Scientist: A methionine near the end of the target's last helix marks this site, a hydrophobic strip bordered by lysines and arginines. The target is small ribosomal subunit protein bS20 from Candidatus Uhrbacteria, and our minibinder has 68 residues.

Target: MPNLKNAKKALKQSVARASRNKIVEANIDSMRRQFRKLLEAGKHEDASKLVRDLGKTLDKAVTKNVLKLNTAARIKSRTAIRLAKSMVK

Starting binder: MNIGIRERIFDAILLYIELIIKLKSAGAPASTISAARSTLRRLIEIAEALDDDDDDLDDDLLRRRRHG

The two are predicted to dock like this:
Amino acid sequence: MPNLKNAKKALKQSVARASRNKIVEANIDSMRRQFRKLLEAGKHEDASKLVRDLGKTLDKAVTKNVLKLNTAARIKSRTAIRLAKSMVK
Amino acid sequence: MNIGIRERIFDAILLYIELIIKLKSAGAPASTISAARSTLRRLIEIAEALDDDDDDLDDDLLRRRRHG
């Protein structure tokens, strides 16, 4: 089989993509945790800015096929609702 | 298409959040702030109704146990 180098290269590329996806998912999870902390601290302006940044990050993740479009839309919607509820008490 | 409606509602919610923040910072009357809050409450109700009607999303897999 003359393609042993090609098979090794394909495996390395597949592992790199999986690692990149994990990094993107971890970043999203970190932003969601930070959002919760800002909300608990009552820092609504900072939380609002983070929601916008999270939305941009989620949109990029959809473009890169790390997330499905509906998943990103649901995370964006739920995050915005949580902030909005804290503001309408 | 639910996604288009979700995006419009998401944008509207953020706009009203920012409006309320600006109104409070500017010292706007309580009646003005209360009116903006009422609109935001209605937007929340709409968004939650869309969320409740959409059971086909699998985003729980990000943070939940996989076995049931």
């Amino acid at each position: 089989m003359p393609n042993l180098k090609n098979a090794k290269k394909a495996l390395k590329q597949s592992v790199a993509r999986a690692s990149r996806n994990k990094i993107v998912e971890a970043n999203i999870d970190s932003m969601r945790r930070q959002f919760r902390k800002l909300l608990e601290a009552g820092k609504h302006e900072d939380a609002s800015k983070l929601v916008r940044d999270l939305g941009k990050t989620l949109d990029k993740a959809v473009t890169k096929n790390v997330l499905k479009l509906n998943t990103a839309a649901r995370i964006k919607s739920r995050t915005a609702i949580r902030l909005a509820k804290s503001m309408v008490k | 298409m639910n996604i288009g409606i979700r995006e419009r509602i998401f944008d509207a919610i953020l706009l009203y959040i920012e409006l309320i923040i600006k109104l409070k910072s500017a010292g706007a009357p309580a009646s003005t702030i209360s009116a903006a809050r009422s609109t935001l409450r209605r937007l929340i109700e709409i968004a939650e109704a869309l969320d409740d009607d959409d059971d086909d999303l699998d985003d729980d897999l990000l943070r939940r146990r996989r076995h049931g």

Colleague: Every structure and outcome here is computed, and none comes from a measurement. Two binder helices cover target A80, I81, A84, M87 and V88, and an acidic loop leads into the binder's tail. We compare each mutant with the baseline, the best design so far.

Scientist: Binder I17 rests on target L83, A84 and M87, E18 pairs with target R52, and A47 meets target I81. Say we engineer in I17L/E18T/A47E. Gain, loss, or no real change?

Colleague: A large predicted loss. L17 keeps the same partners, T18 hydrogen-bonds to R52, and E47 adds a hydrogen bond to target S77. Losing a salt bridge or placing charge against I81 could be responsible.

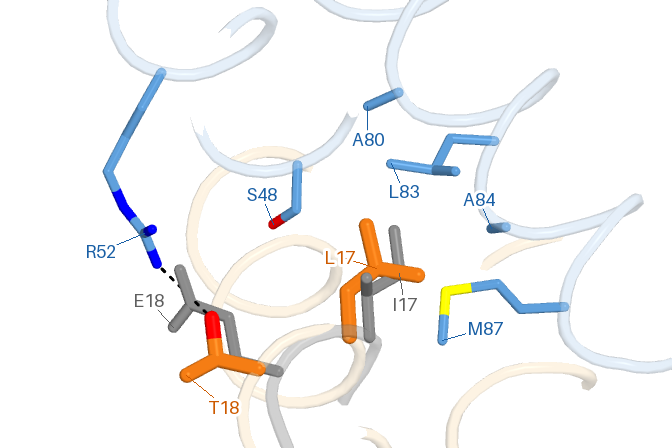
I17L/E18T near target R52, L83 and M87, with old side chains grey, new ones orange and target residues blue. Throughout, dashed lines are the polar contacts of just the one model drawn; only those that persist from model to model count as bonds in the text.

Scientist: In the binder's first helix, L14 touches target V51 and R52, beside E18's salt bridge. What is the expected effect of L14F/E18A?

Colleague: It is expected to diminish binding. F14 contacts target V51 and A80, A18 has no steady partner, and the binder shifts, separating its E7 from target K76. The lost salt bridges may explain it.

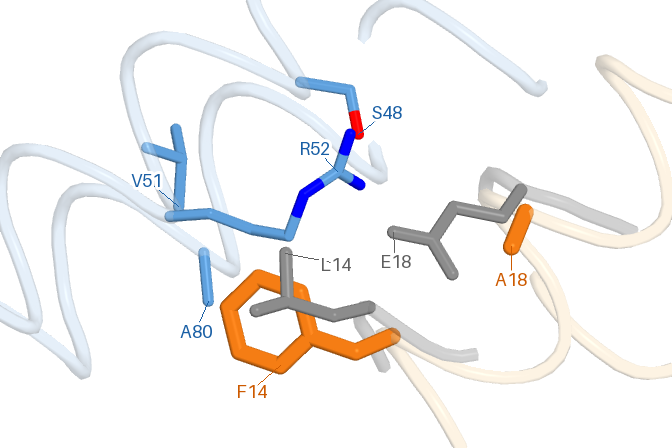
L14F/E18A beside target V51, R52 and A80.

Scientist: Binder I3 touches target L69, R8 has no steady partner, and I17 sits on the strip. Does binding get worse or better with I3A/R8S/I17T?

Colleague: Most likely neither, by prediction. A3 and T17 retain those contacts and S8 stays free, suggesting that neither isoleucine's full bulk is needed.

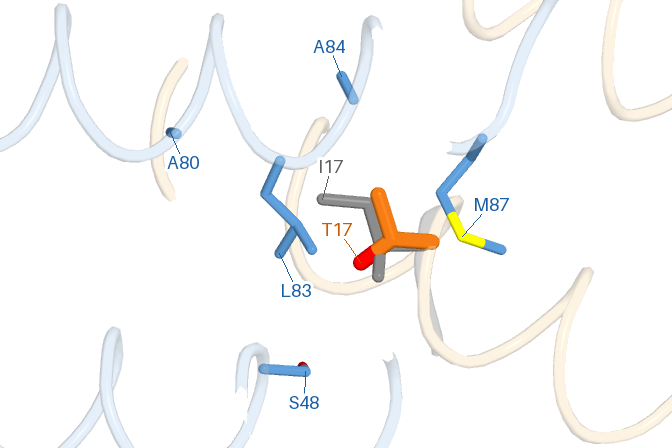
I17T against target L83, A84 and M87.

Scientist: Binder R6 only grazes target A73 and R74, while I17 covers target L83, A84 and M87. Is binding better after R6Y/I17V, or not?

Colleague: Better, yes, as modelled, and this becomes the baseline. Y6 lies against target A73 and S77, and V17 keeps the isoleucine's partners. A ring plausibly suits this basic neighbourhood better than a positive charge, though either mutation could contribute.

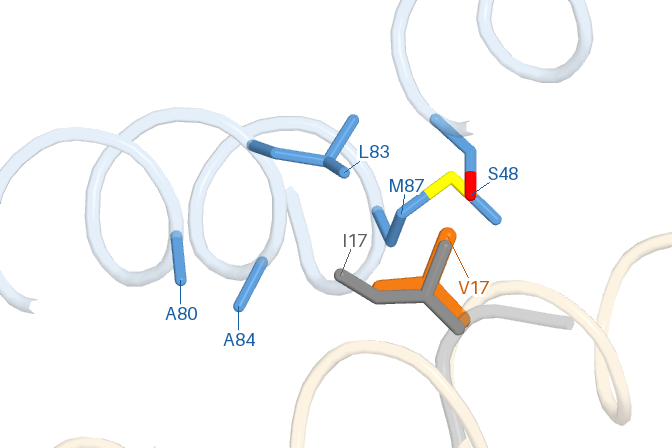
I17V against target L83, A84 and M87.

Scientist: In the binder's second helix, I44 contacts target A84 and K85, while tail residue R66 is free. Does I44D/R66D favour or disfavour binding?

Colleague: It strongly disfavours predicted binding. D44 keeps only K85, D66 stays free, and the binder shifts, its R41 no longer resting on target V88. Putting a carboxylate on a hydrophobic surface is probably costly.

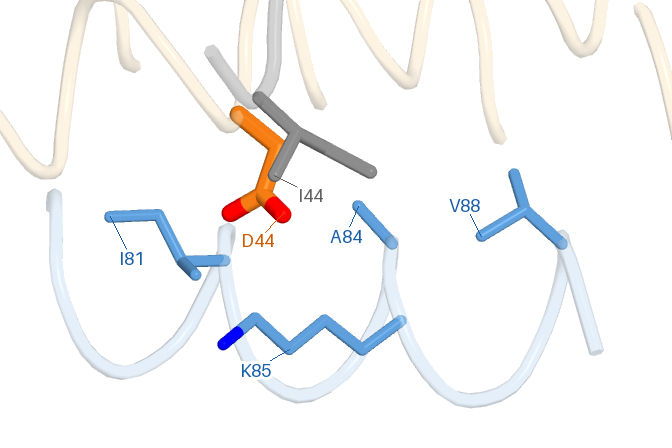
I44D near target A84, K85 and V88.

Scientist: Neither L43 nor R66 of the binder steadily touches the target. Gain, loss, or no real change with L43T/R66H?

Colleague: A predicted loss. Neither new residue engages, and binder I13 picks up target I81, so the contacts don't explain it. Threonine might destabilize the second helix.

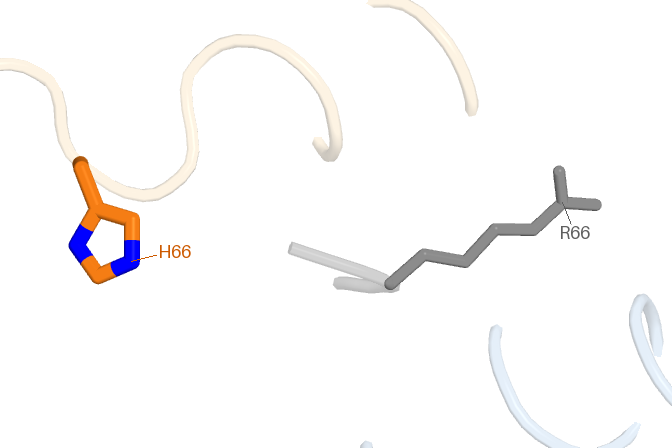
R66H, with the old binder laid onto the new pose and no target residue close enough to draw.

Scientist: Binder E7 pairs with target K76, close to the target's acidic D59, and L14 touches target V51 and R52. What should I expect from E7V/L14V?

Colleague: It is expected to diminish binding greatly. V7 only brushes K76, V14 loses V51, and binder Y6 leaves target S77. Valine cannot form the salt bridge and may be too short at 14.

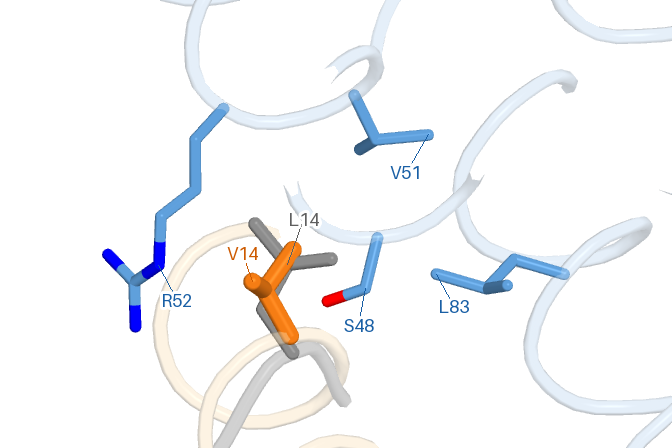
L14V near target V51 and R52.

Scientist: Binder I3 meets target L69 and N70, I13 meets target A80, and I21 meets target H44, E45 and M87. Worse or better with I3A/I13L/I21L?

Colleague: Better, the prediction says, so all three join the baseline. A3 keeps L69, and its backbone hydrogen-bonds to N70. L13 spreads across target A80, I81 and A84, while L21 loses E45. Broader coverage may help, as may the preference of alanine and leucine for helices.

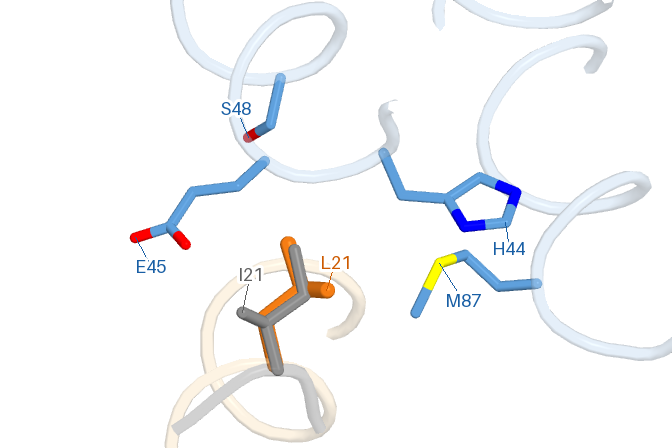
I21L beside target H44, E45 and M87.

Scientist: Binder L40 lies on target A84 and V88, D51 pairs with target R78, and L57 grazes target R74. Is binding better after L40I/D51S/L57F?

Colleague: No, it's predicted to be far worse. I40 loses V88, S51 merely brushes target S77 and I81, and F57 has no steady partner. Binder D55 also parts from R74. Weaker packing and the loop's lost salt bridges are both plausible causes.

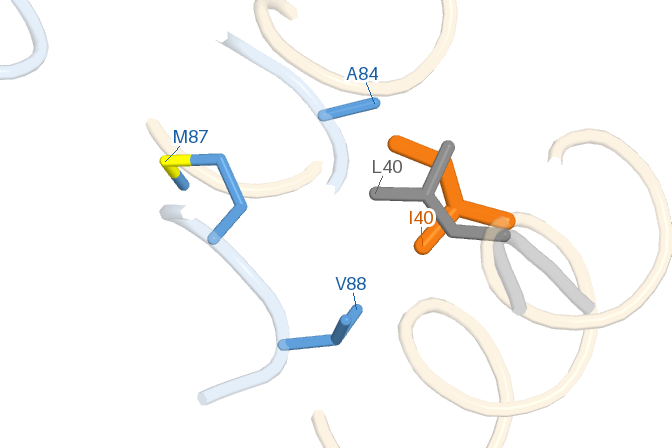
L40I near target A84, M87 and V88.

Scientist: Binder E7 contacts target A73 and K76, L14 contacts target V51 and R52, and D53 is free. Does E7D/L14M/D53E favour or disfavour binding?

Colleague: It does neither in the model. D7 keeps the K76 salt bridge but loses A73, M14 adds target S48, A80 and L83, and E53 grazes target R78. Wider contact doesn't guarantee improvement, and the baseline stands.

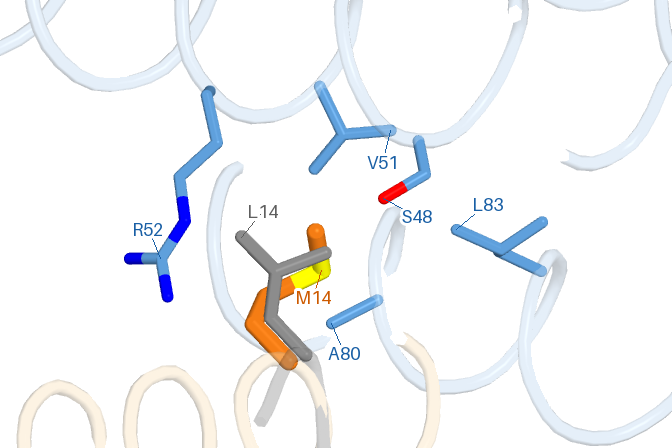
L14M among target S48, V51, R52, A80 and L83.

Scientist: Binder D54 and G68 lack steady target contacts. Say we introduce D54P/G68Q. Gain, loss, or no real change?

Colleague: No real change is predicted. Both positions stay unengaged. Binder Y6 gains target N70 while binder D55 loses target R74, changes that may offset each other.

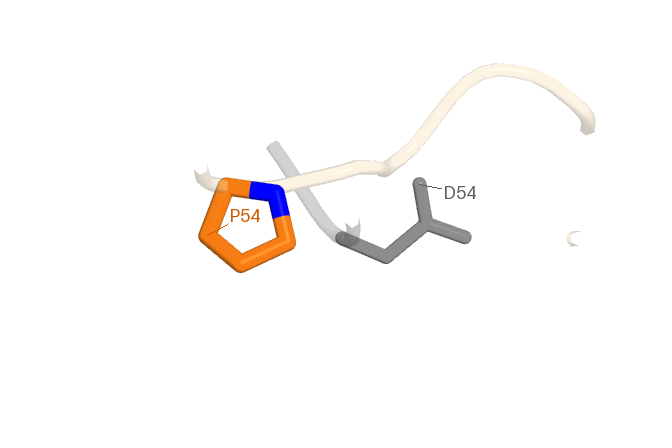
D54P, with the old binder overlaid on the new pose and no target residue within drawing range.

Scientist: Binder L14 still touches target V51 and R52, while L19 and R66 are free. What is the expected effect of L14M/L19R/R66N?

Colleague: Essentially none is expected. M14 again reaches further, and R19 and N66 find no steady partner. Binder L13 loses target A84 and D55 loses target R74, perhaps cancelling any benefit.

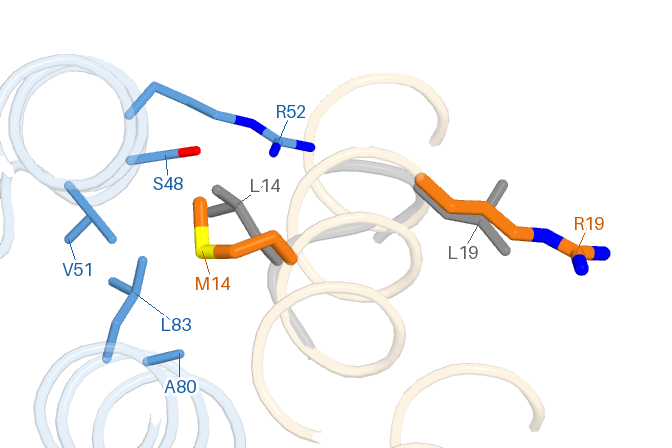
L14M/L19R, with target S48, V51, R52 and L83.

Scientist: Binder F10 lies against target V51 and K76, L21 against target H44 and M87, and R37 hydrogen-bonds to target V88's backbone. Worse or better with F10Y/L21T/R37M?

Colleague: Most likely neither, as computed. Y10 adds a hydrogen bond to V51's backbone, T21 switches to target E45, and M37 rests on M87 and V88 without the arginine's hydrogen bond. It looks like an even trade.

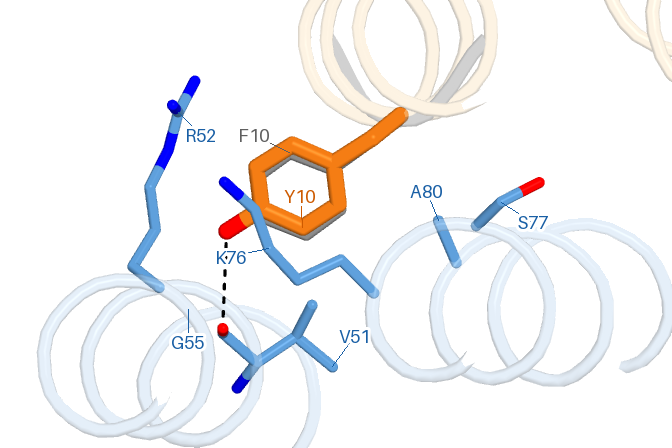
F10Y near target V51, K76 and A80.

Scientist: Binder L14 meets target V51 and R52, and loop residues D53 and D54 have no steady partners. Is binding better after L14M/D53E/D54P, or not?

Colleague: Better, yes, in the prediction, and this is the new baseline. M14 makes its wider contacts. E53 forms a salt bridge with target R74 and a hydrogen bond with target N70, and backbone hydrogen bonds link both E53 and P54 to target R78. Each mutation also appears in an earlier neutral mutant, so the combination seems to matter. Proline may hold the loop where the longer glutamate can engage.

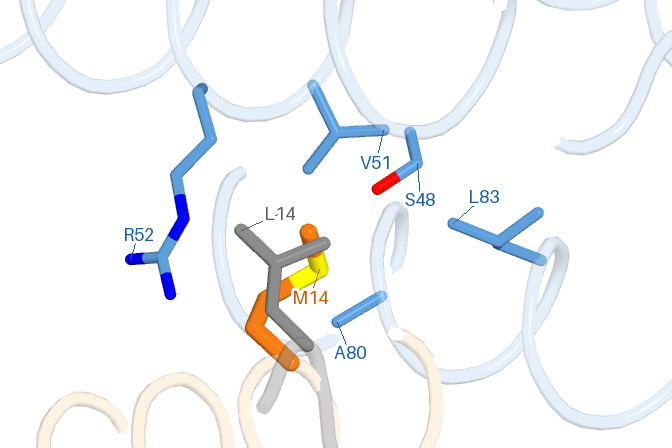
L14M surrounded by target S48, V51, R52, A80 and L83.

Scientist: Binder R37 now hydrogen-bonds to the backbone of target M87, V88 and K89, and E48 pairs with target K85. Does R37S/E48D favour or disfavour binding?

Colleague: Neither, by prediction. S37 only skims V88, while D48 keeps the salt bridge. Those hydrogen bonds at the target's end appear dispensable.

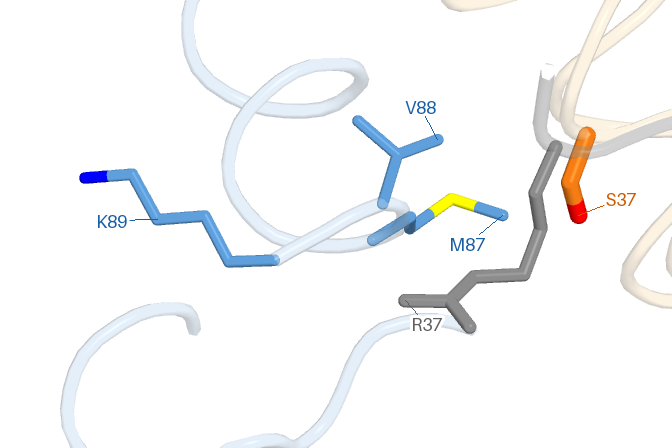
R37S near target M87, V88 and K89.

Scientist: Binder L13 covers target A80 and I81, L15 grazes target R52, and L40 covers target A84 and V88. Gain, loss, or no real change with L13D/L15Q/L40F?

Colleague: A large computed loss. D13 and F40 keep the same neighbours, Q15 has none, and binder R41 loses its hydrogen bond to V88. I suspect the cost of burying aspartate, though this mutant alone cannot show that.

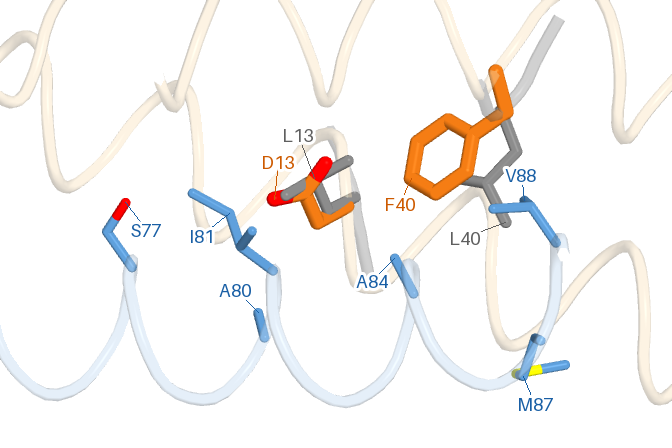
L13D/L40F against target A80, I81, A84 and V88.

Scientist: With binder L40 on target A84 and V88, and R65 touching target K22 and pairing with target E25, what do you expect from L40F/R65T?

Colleague: No appreciable effect is expected. F40 keeps both partners, and T65 barely reaches E25. Phenylalanine is tolerated here, which points to L13D or L15Q in the previous loss.

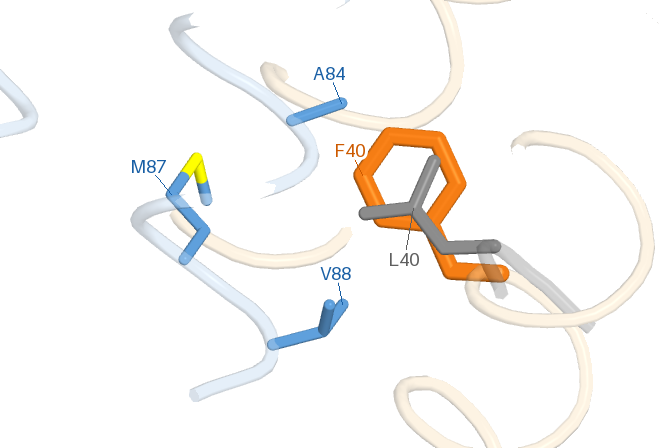
L40F beside target A84, M87 and V88.

Scientist: Binder I44 contacts target A84, K85 and V88, D60 sits near the like-charged target D29, and R65 pairs with target E25. Worse or better with I44M/D60H/R65N?

Colleague: Most likely neither, as modelled. M44 retains the packing, H60 is free, and N65 only brushes E25. Relief of the repulsion may be offset by lost salt bridges, including that of binder E53 with target R74.

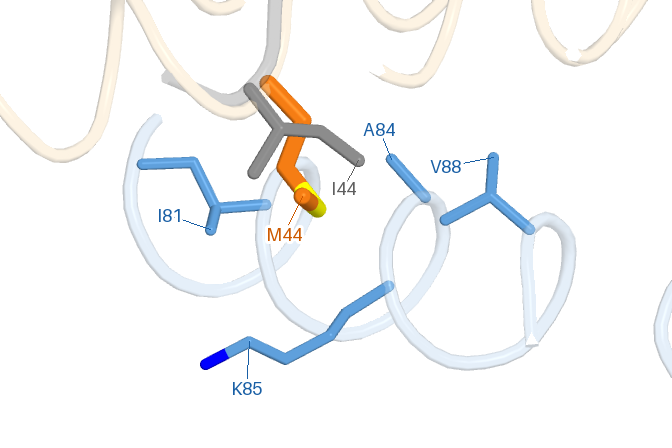
I44M against target A84, K85 and V88.

Scientist: Binder V17 touches target L83, A84 and M87, L21 touches target H44, E45 and M87, and R65 reaches target K22 and E25. Is binding better after V17Y/L21M/R65E?

Colleague: Not better; it's predicted to be about unchanged. Y17 adds target S48 as binder M14 loses it, M21 keeps only E45, and E65 disengages. Position 17 apparently has room for a ring.

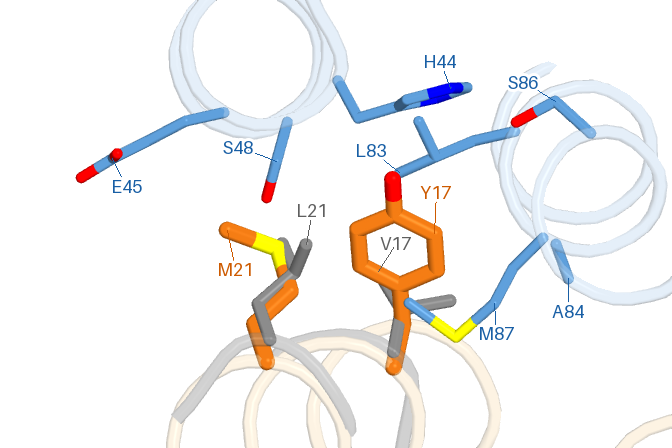
V17Y/L21M near target E45, S48, L83 and M87.

Scientist: Which design comes out best overall?

Colleague: The one carrying I3A/R6Y/I13L/L14M/I17V/I21L/D53E/D54P. It is predicted to bind far better than the start, with a confidently modelled interface.

Final binder: MNAGIYERIFDALMLYVELILKLKSAGAPASTISAARSTLRRLIEIAEALDDEPDDLDDDLLRRRRHG

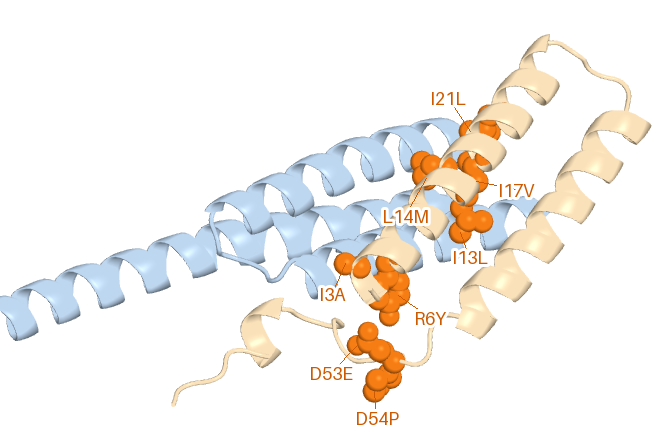
The final complex, with the target pale blue, the binder pale orange and side chains that differ from the start as orange spheres.

Scientist: So what does this target want from a binder?

Colleague: The predictions favour a hydrophobic face, formed by binder F10, L13, M14, V17, L40 and I44, over target V51 and the strip from A80 to V88, with binder Y6 alongside on target A73 and S77. There is some latitude: binder position 17 accepts threonine or tyrosine, 40 phenylalanine, and 44 methionine.

Around that face they favour acids meeting the target's basic residues: binder E7 with K76, E18 with R52, E48 with K85, D51 with R78, and E53, next to P54, with R74. Aspartate also serves at 7 and 48, and binder R37 and R65 seem replaceable.

They argue against acids at binder positions 13, 44 and 47, against removing the acids at 7, 18 and 51, and against valine or phenylalanine at 14, isoleucine at 40 or threonine at 43. Each warning is an inference, because those mutations all come in combination with others.